The target is UPF0102 protein SAMN04489752_1700.

Target sequence: MGRIRTPGRTRTAGRTRTGNNTRTAKGLRKQALGNRGEDLAAEFLEDAGLVVLERNFRCARGELDIIARDGDTAVFVEVKTRRTAMLGSPLEAVTRTKLVRIRTLAGIWLSGQDEYFPSTRIDALGILMEPRVQYFHCPNIQVDS

Starting minibinder: MIRVEREGDRITVYFEYDGHIYEFKLRIRSDGSIVINFINTNLVLELALENPEVPREVIEELVEIAERYFR

The two are predicted to dock like this:
């Protein structure tokens, strides 16, 4: 039972700089909200009994938010965070294009693992921050073609 | 139309919106956060295989209901 060490060398993408508007308070708050949301998602998943294996997996083809396991199942979690419901639903449907991309990235991640996972699934996790933290968890989202 | 049922420390909300009935189970965690699960186990062919999409208006009402019931 071998494990690849989690990479600890990911640079923070927290440098806040734009070319035409330098930095905006709105842009900084949106990035901070996303970072906070992903932290909350990891805590929620672990409290729900999953084991978080990796966060912010990146490769040439894109990025996965959270990768976890539920027993023998590898779980790929798409996280969406909203400050309030007035700013948009935390449970927007994940598009077919996005699901195909997630499956592609999942395959890349799986091929890099020493451990075999007999099954996989994709979850959506919506988070609202106000008036208090609320989790909208939708396990096993799928798209038929 | 909204119907709320209490089951101990959990509530179930049935919400009719735009001709659809949504079923949610809500519970409060020890840190005060709320977990909302969709109970959509109808064996209508596509529901077992489809993304959920919940309108913003339903979400806003759920938040209000949760605040009322989990003081």
């Amino acid at each position: 039972m071998g494990r690849i060490r989690t990479p600890g060398r990911t640079r923070t993408a927290g440098r806040t700089r734009t070319g035409n508007n330098t930095r905006t308070a709105k842009g900084l708050r949106k990035q901070a909200l996303g970072n906070r949301g992903e932290d909350l998602a990891a805590e929620f998943l672990e409290d729900a009994g999953l084991v978080v294996l990796e966060r912010n997996f990146r490769c040439a083809r894109g990025e996965l938010d959270i990768i976890a396991r539920d027993g023998d199942t590898a779980v790929f979690v798409e996280v969406k965070t909203r400050r309030t419901a007035m700013l948009g639903s935390p449970l927007e449907a994940v598009t077919r294009t996005k699901l195909v991309r997630i499956r592609t990235l999942a395959g890349i991640w799986l091929s890099g693992q020493d451990e075999y996972f007999p099954s996989t699934r994709i979850d959506a996790l919506g988070i609202l921050m106000e008036p208090r933290v609320q989790y909208f968890h939708c396990p096993n989202i799928q798209v038929d073609s | 139309m909204i119907r709320v049922e209490r089951e101990g420390d959990r509530i179930t909300v049935y919400f009719e919106y735009d001709g659809h009935i949504y079923e949610f189970k809500l519970r409060i965690r020890s840190d005060g956060s709320i977990v909302i699960n969709f109970i959509n186990t109808n064996l209508v062919l596509e529901l077992a295989l489809e993304n959920p999409e919940v309108p913003r208006e339903v979400i806003e009402e759920l938040v209000e209901i949760a605040e009322r019931y989990f003081r």

All structures and binding effects described here are computed, and none has been tested experimentally.

For L45→R, the model expects binding to rise. Position 45 sits in the binder's first helix, and at this stage neither leucine nor arginine keeps a consistent contact with the target, so the contacts don't explain the gain. This design becomes the current lead.

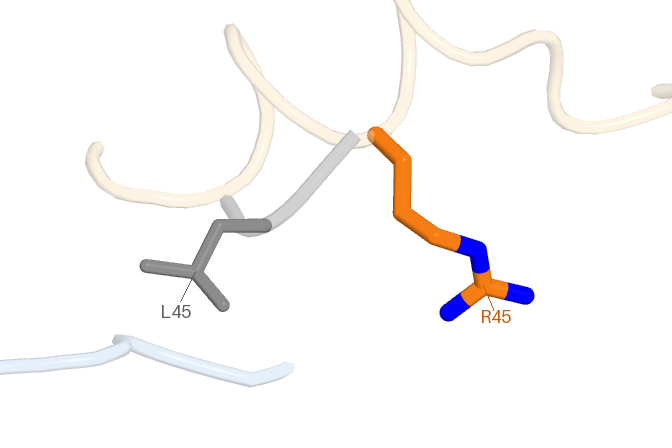
L45→R, with the old binder laid onto the new pose, the old side chain gray and the new one orange; target residues, blue in other close-ups, are too distant to appear. The close-ups each come from a single predicted structure, whose polar contacts are dashed; a bond that most other predictions lack is treated as absent in the text.

The V35→F/I59→A variant shows far poorer predicted binding. In the current lead, V35 on the binder's fourth strand rests against target F44, while I59 in the second helix meets target P90 and F136. The variant cannot be placed reliably on the target. Phenylalanine may crowd one hydrophobic contact while alanine hollows out the other, but either edit could be responsible, and both are dropped.

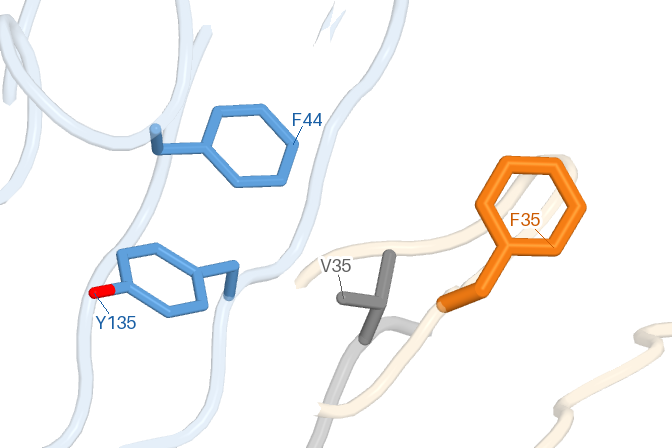
V35→F laid onto the earlier pose, with target F44 and Y135.

With R29→M/R71→Y, the computed change in binding is a large decrease. R29, on the binder's third strand, forms salt bridges with target E43 and D47, and both touches and hydrogen-bonds to target Y135. The binder's terminal R71 only grazes target R132. Losing R29's charge seems the likelier cause, though the paired edits and an uncertain new structure leave that open. Neither is kept.

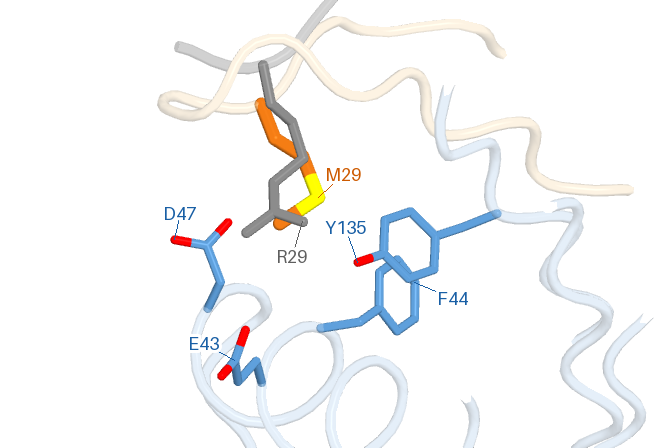
R29→M beside target E43, F44, D47 and Y135.

The predicted verdict on E50→D is that binding stays about level. In the binder's first helix, glutamate brushes target V94 and V143, whereas the shorter aspartate brushes target R96. Binder E60 also picks up a contact with target A85. These changes appear to matter little, and the current lead keeps E50.

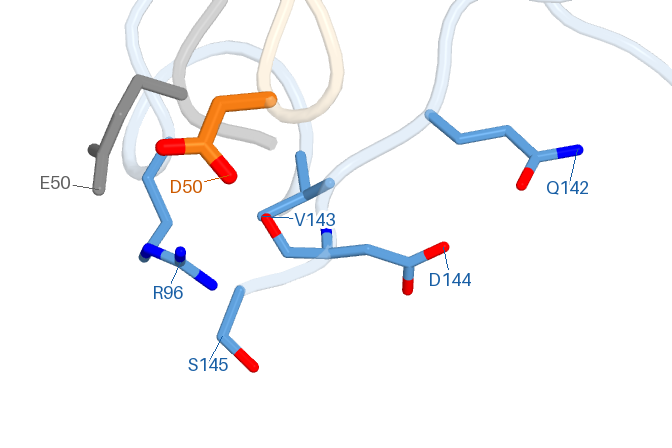
E50→D with target R96, Q142, V143, D144 and S145.

With N37→S/F38→W in place, the binder is expected to bind much worse. Both positions lie on its fourth strand, where N37 skims target H137 and F38 sits against target C138. No dependable complex emerges for the variant. Tryptophan may be too bulky here, but its effect cannot be separated from serine's, and both edits are discarded.

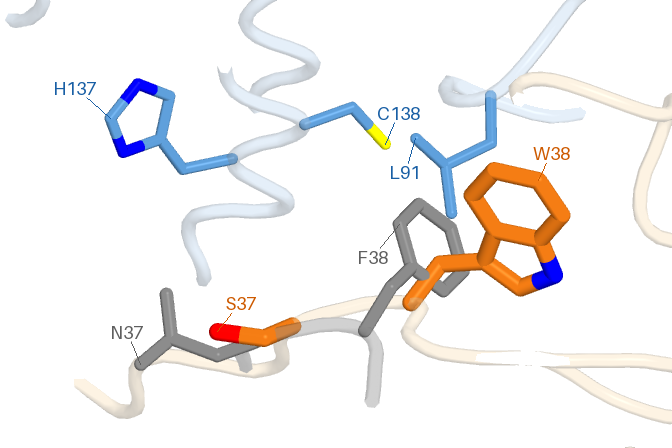
N37→S/F38→W with target L91, H137 and C138.

The modeled effect of I36→H is that binding gets far weaker. Binder I36 pairs its backbone with target Y135 and H137, joining the two proteins strand to strand, and lies against target F136. With histidine, the binder's placement becomes uncertain. A polar ring is probably a poor substitute for a hydrophobic, strand-favoring side chain, and I36 stays.

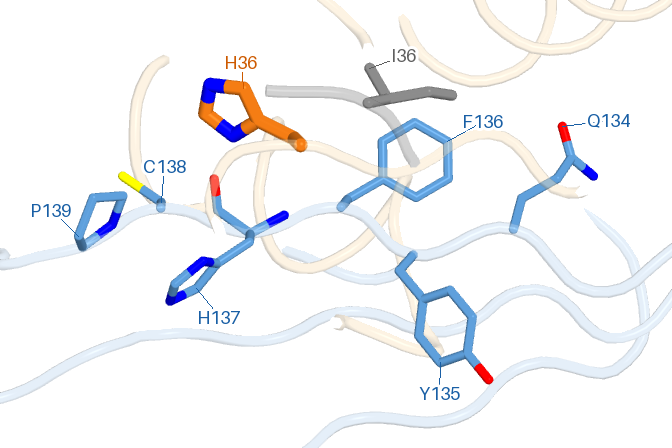
I36→H laid onto the earlier pose, alongside target Q134 through P139.

For I34→V/V44→T, the model expects stronger binding. On the binder's fourth strand, the smaller V34 keeps the backbone hydrogen bonds to target V133 and Y135 and the contact with R132, but no longer meets Q134 in this structure. Position 44, in the first helix, has no persistent target contact before or after. The contacts offer no clear explanation, and neither edit can take the credit alone. Both join the current lead.

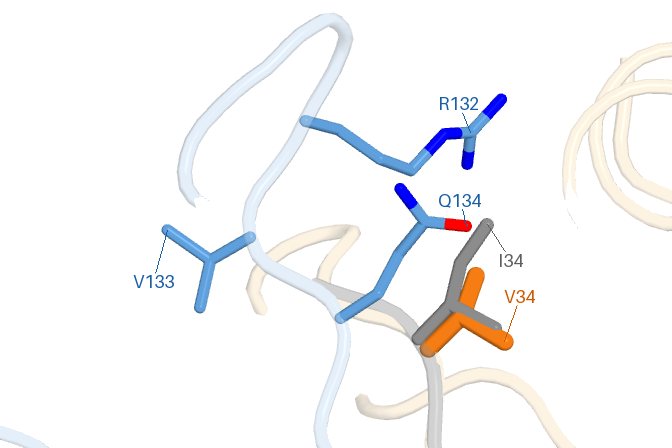
I34→V with target R132, V133 and Q134.

The N37→L variant shows much poorer binding in the prediction. Binder N37 only grazes target H137, yet leucine leaves the model without a reliable arrangement of the two proteins. So light a contact doesn't account for the loss, although the position does lie on the pairing strand. Asparagine is retained.

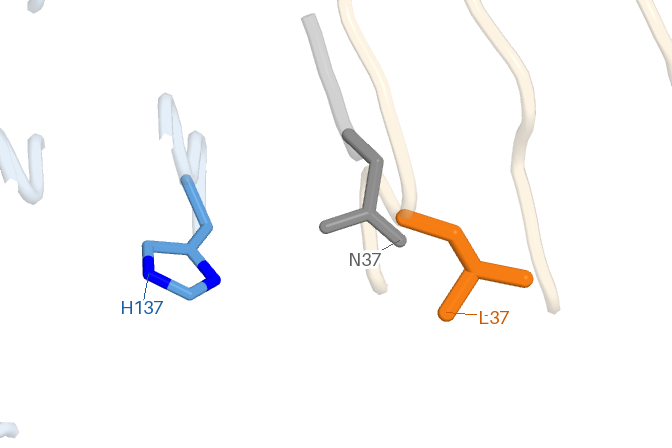
N37→L laid onto the earlier pose, near target H137.

For N37→L/E64→R, the computed change is a steep drop in binding. E64, in the binder's second helix, has no lasting contact with the target, and the complex is again uncertain. Replacing N37 beside target H137 is already damaging alone, so this says little about R64 except that it offers no rescue. Neither edit carries forward.

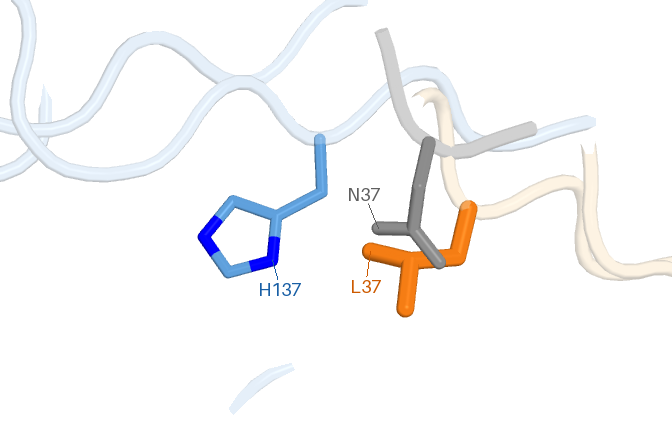
N37→L beside target H137.

The model's verdict on G32→D is improved binding. At the start of the binder's fourth strand, aspartate preserves glycine's backbone hydrogen bond to target R132 and adds a salt bridge to the same arginine. Binder R29 also settles against target D47. The new pairing of opposite charges plausibly explains the gain, and D32 enters the current lead.

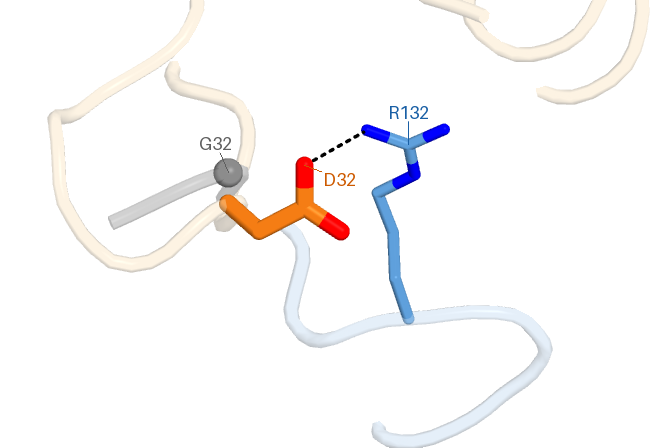
G32→D with target R132.

With V63→I in place, the binder is predicted to hold the target less well. Valine and isoleucine both reach from the binder's second helix to target P131 and Q134. The partners are unchanged, so the cause is unclear, but the extra carbon may overfill a snug site. V63 remains.

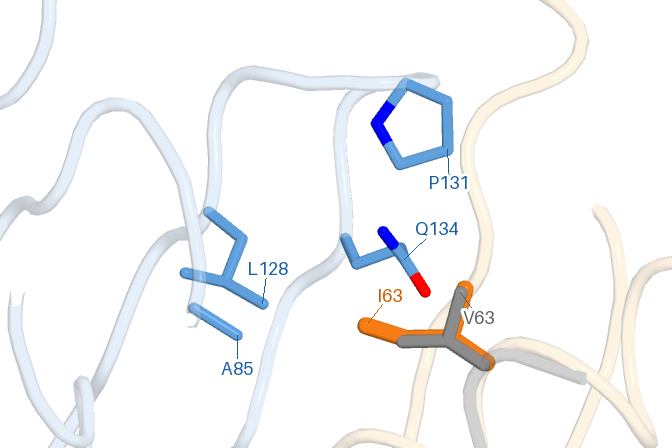
V63→I, with the old binder laid onto the new pose, near target A85, L128, P131 and Q134.

The expected effect of V63→N is much weaker binding. Asparagine trades valine's packing against target P131 and Q134 for a hydrogen bond to Q134, and binder E67 loses its contact with target P131. Together with the isoleucine result, this suggests a site that suits a compact hydrophobic side chain. The current lead is unchanged.

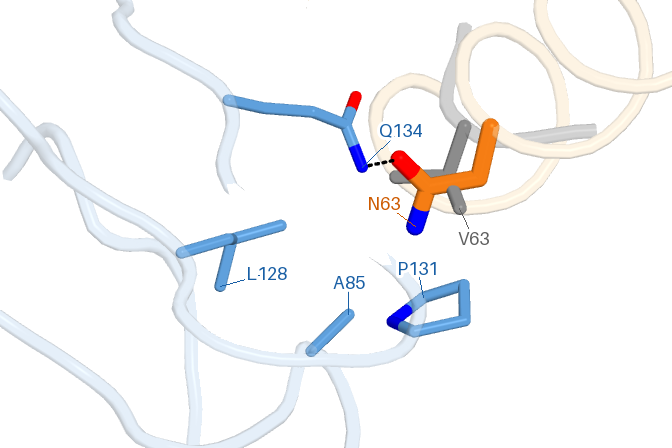
V63→N among target A85, L128, P131 and Q134.

For E67→W, the model expects binding to fall sharply. E67, in the binder's second helix, lies against target P131 and forms a salt bridge with target R132. Tryptophan removes the charge and adds a large ring, either of which could explain why no convincing complex is found. Glutamate stays.

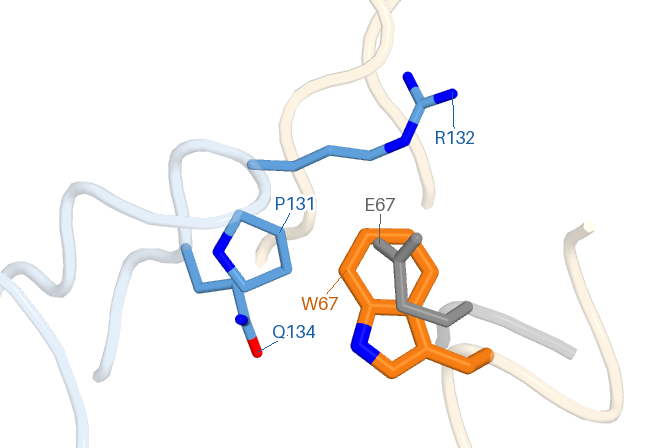
E67→W with target P131, R132 and Q134.

The R29→V variant shows far weaker computed binding. In the current lead, binder R29 forms salt bridges with target E43 and D47 and presses against D47. Valine is short and neutral, and the variant's position on the target is unresolved. This single edit supports the idea that the acidic patch needs a long, positive partner, and R29 is kept.

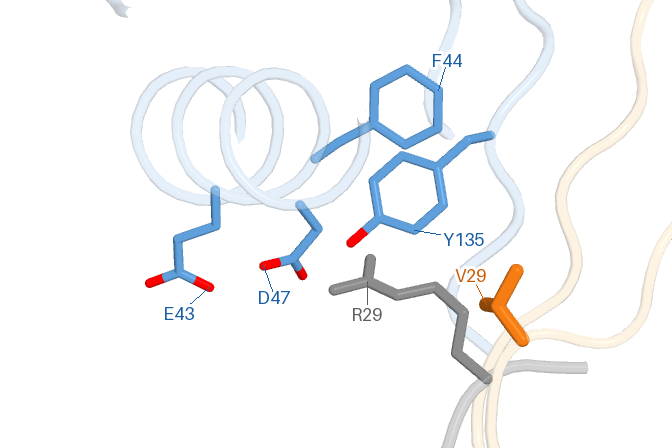
R29→V with target E43, F44, D47 and Y135.

With L49→Q, the predicted change in binding is a decrease. Leucine, in the binder's first helix, skims target V143, while glutamine lightly touches both V143 and R96. Elsewhere, binder R29 loses its packing against target D47. The faint local contacts don't readily explain the decline, and the edit is left behind.

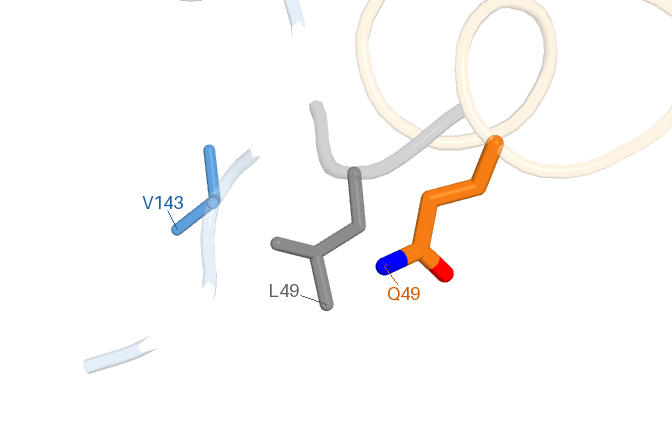
L49→Q, with the old binder laid onto the new pose, near target V143.

The computed verdict on P55→V is better binding. Proline, early in the binder's second helix, has no stable target contact, and valine only brushes target S89, but the binder shifts on the target. Binder F38 now meets target F136, and binder T41 touches target C138 and hydrogen-bonds to the backbone of P139. In exchange, binder V54 lets go of target S89 and L91, and binder R56 leaves target A85. Removing proline's backbone constraint may allow a better overall fit. V55 joins the current lead.

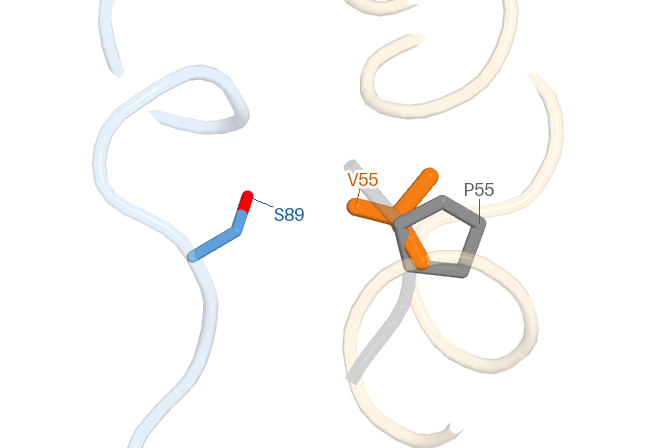
P55→V beside target S89.

With E46→R in place, the binder is expected to bind about as well as before. Glutamate at this position in its first helix makes no regular target contact, and arginine just reaches target S145. The position seems peripheral enough to tolerate a charge reversal, and the edit is not adopted.

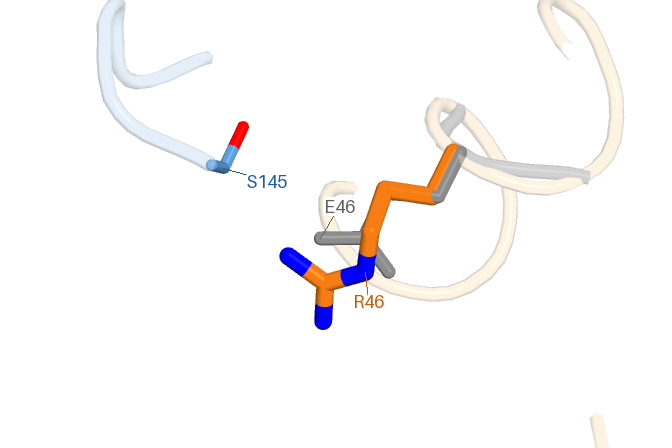
E46→R near target S145.

The best design overall carries G32→D/I34→V/V44→T/L45→R/P55→V. It is predicted to bind far better than the starting minibinder, and its interface is modeled with confidence.

Final sequence: MIRVEREGDRITVYFEYDGHIYEFKLRIRSDDSVVINFINTNLTRELALENPEVVREVIEELVEIAERYFR

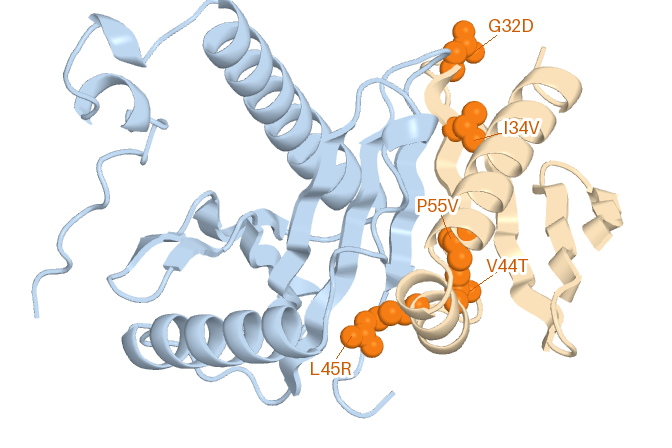
The final complex, with the target pale blue, the binder pale orange and the side chains that differ from the start as orange spheres.

The predictions favor a binder whose fourth strand pairs with the target's backbone at V133, Y135 and H137. Hydrophobic side chains line this pairing: binder V34 against target R132 and Q134, binder V35 against target F44, and binder I36 and F38 against target F136. Complementary charges support it, with a long, positive binder R29 facing target D47 and acidic binder D32 and E67 beside target R132. In the final model E67 supplies that salt bridge, while D32 retains only its backbone hydrogen bond.

The helices complete the interface. Compact binder V63 suits target P131 and Q134, binder I59 covers target S89 and F136, and binder R56 pairs with target E92. In the final pose the first helix is well engaged too: binder T44, R45 and A48 gather around target L91, and R45 also touches target I141 and hydrogen-bonds to the backbone of V94. Valine is preferred to proline at binder position 55, perhaps because of how it seats the whole protein.

On the binder, the predictions argue against valine at 29, histidine at 36, leucine at 37, glutamine at 49, a larger or polar side chain at 63, and tryptophan at 67. Enlarging V35 or F38 and shrinking I59 also look risky, though that evidence comes only from paired edits.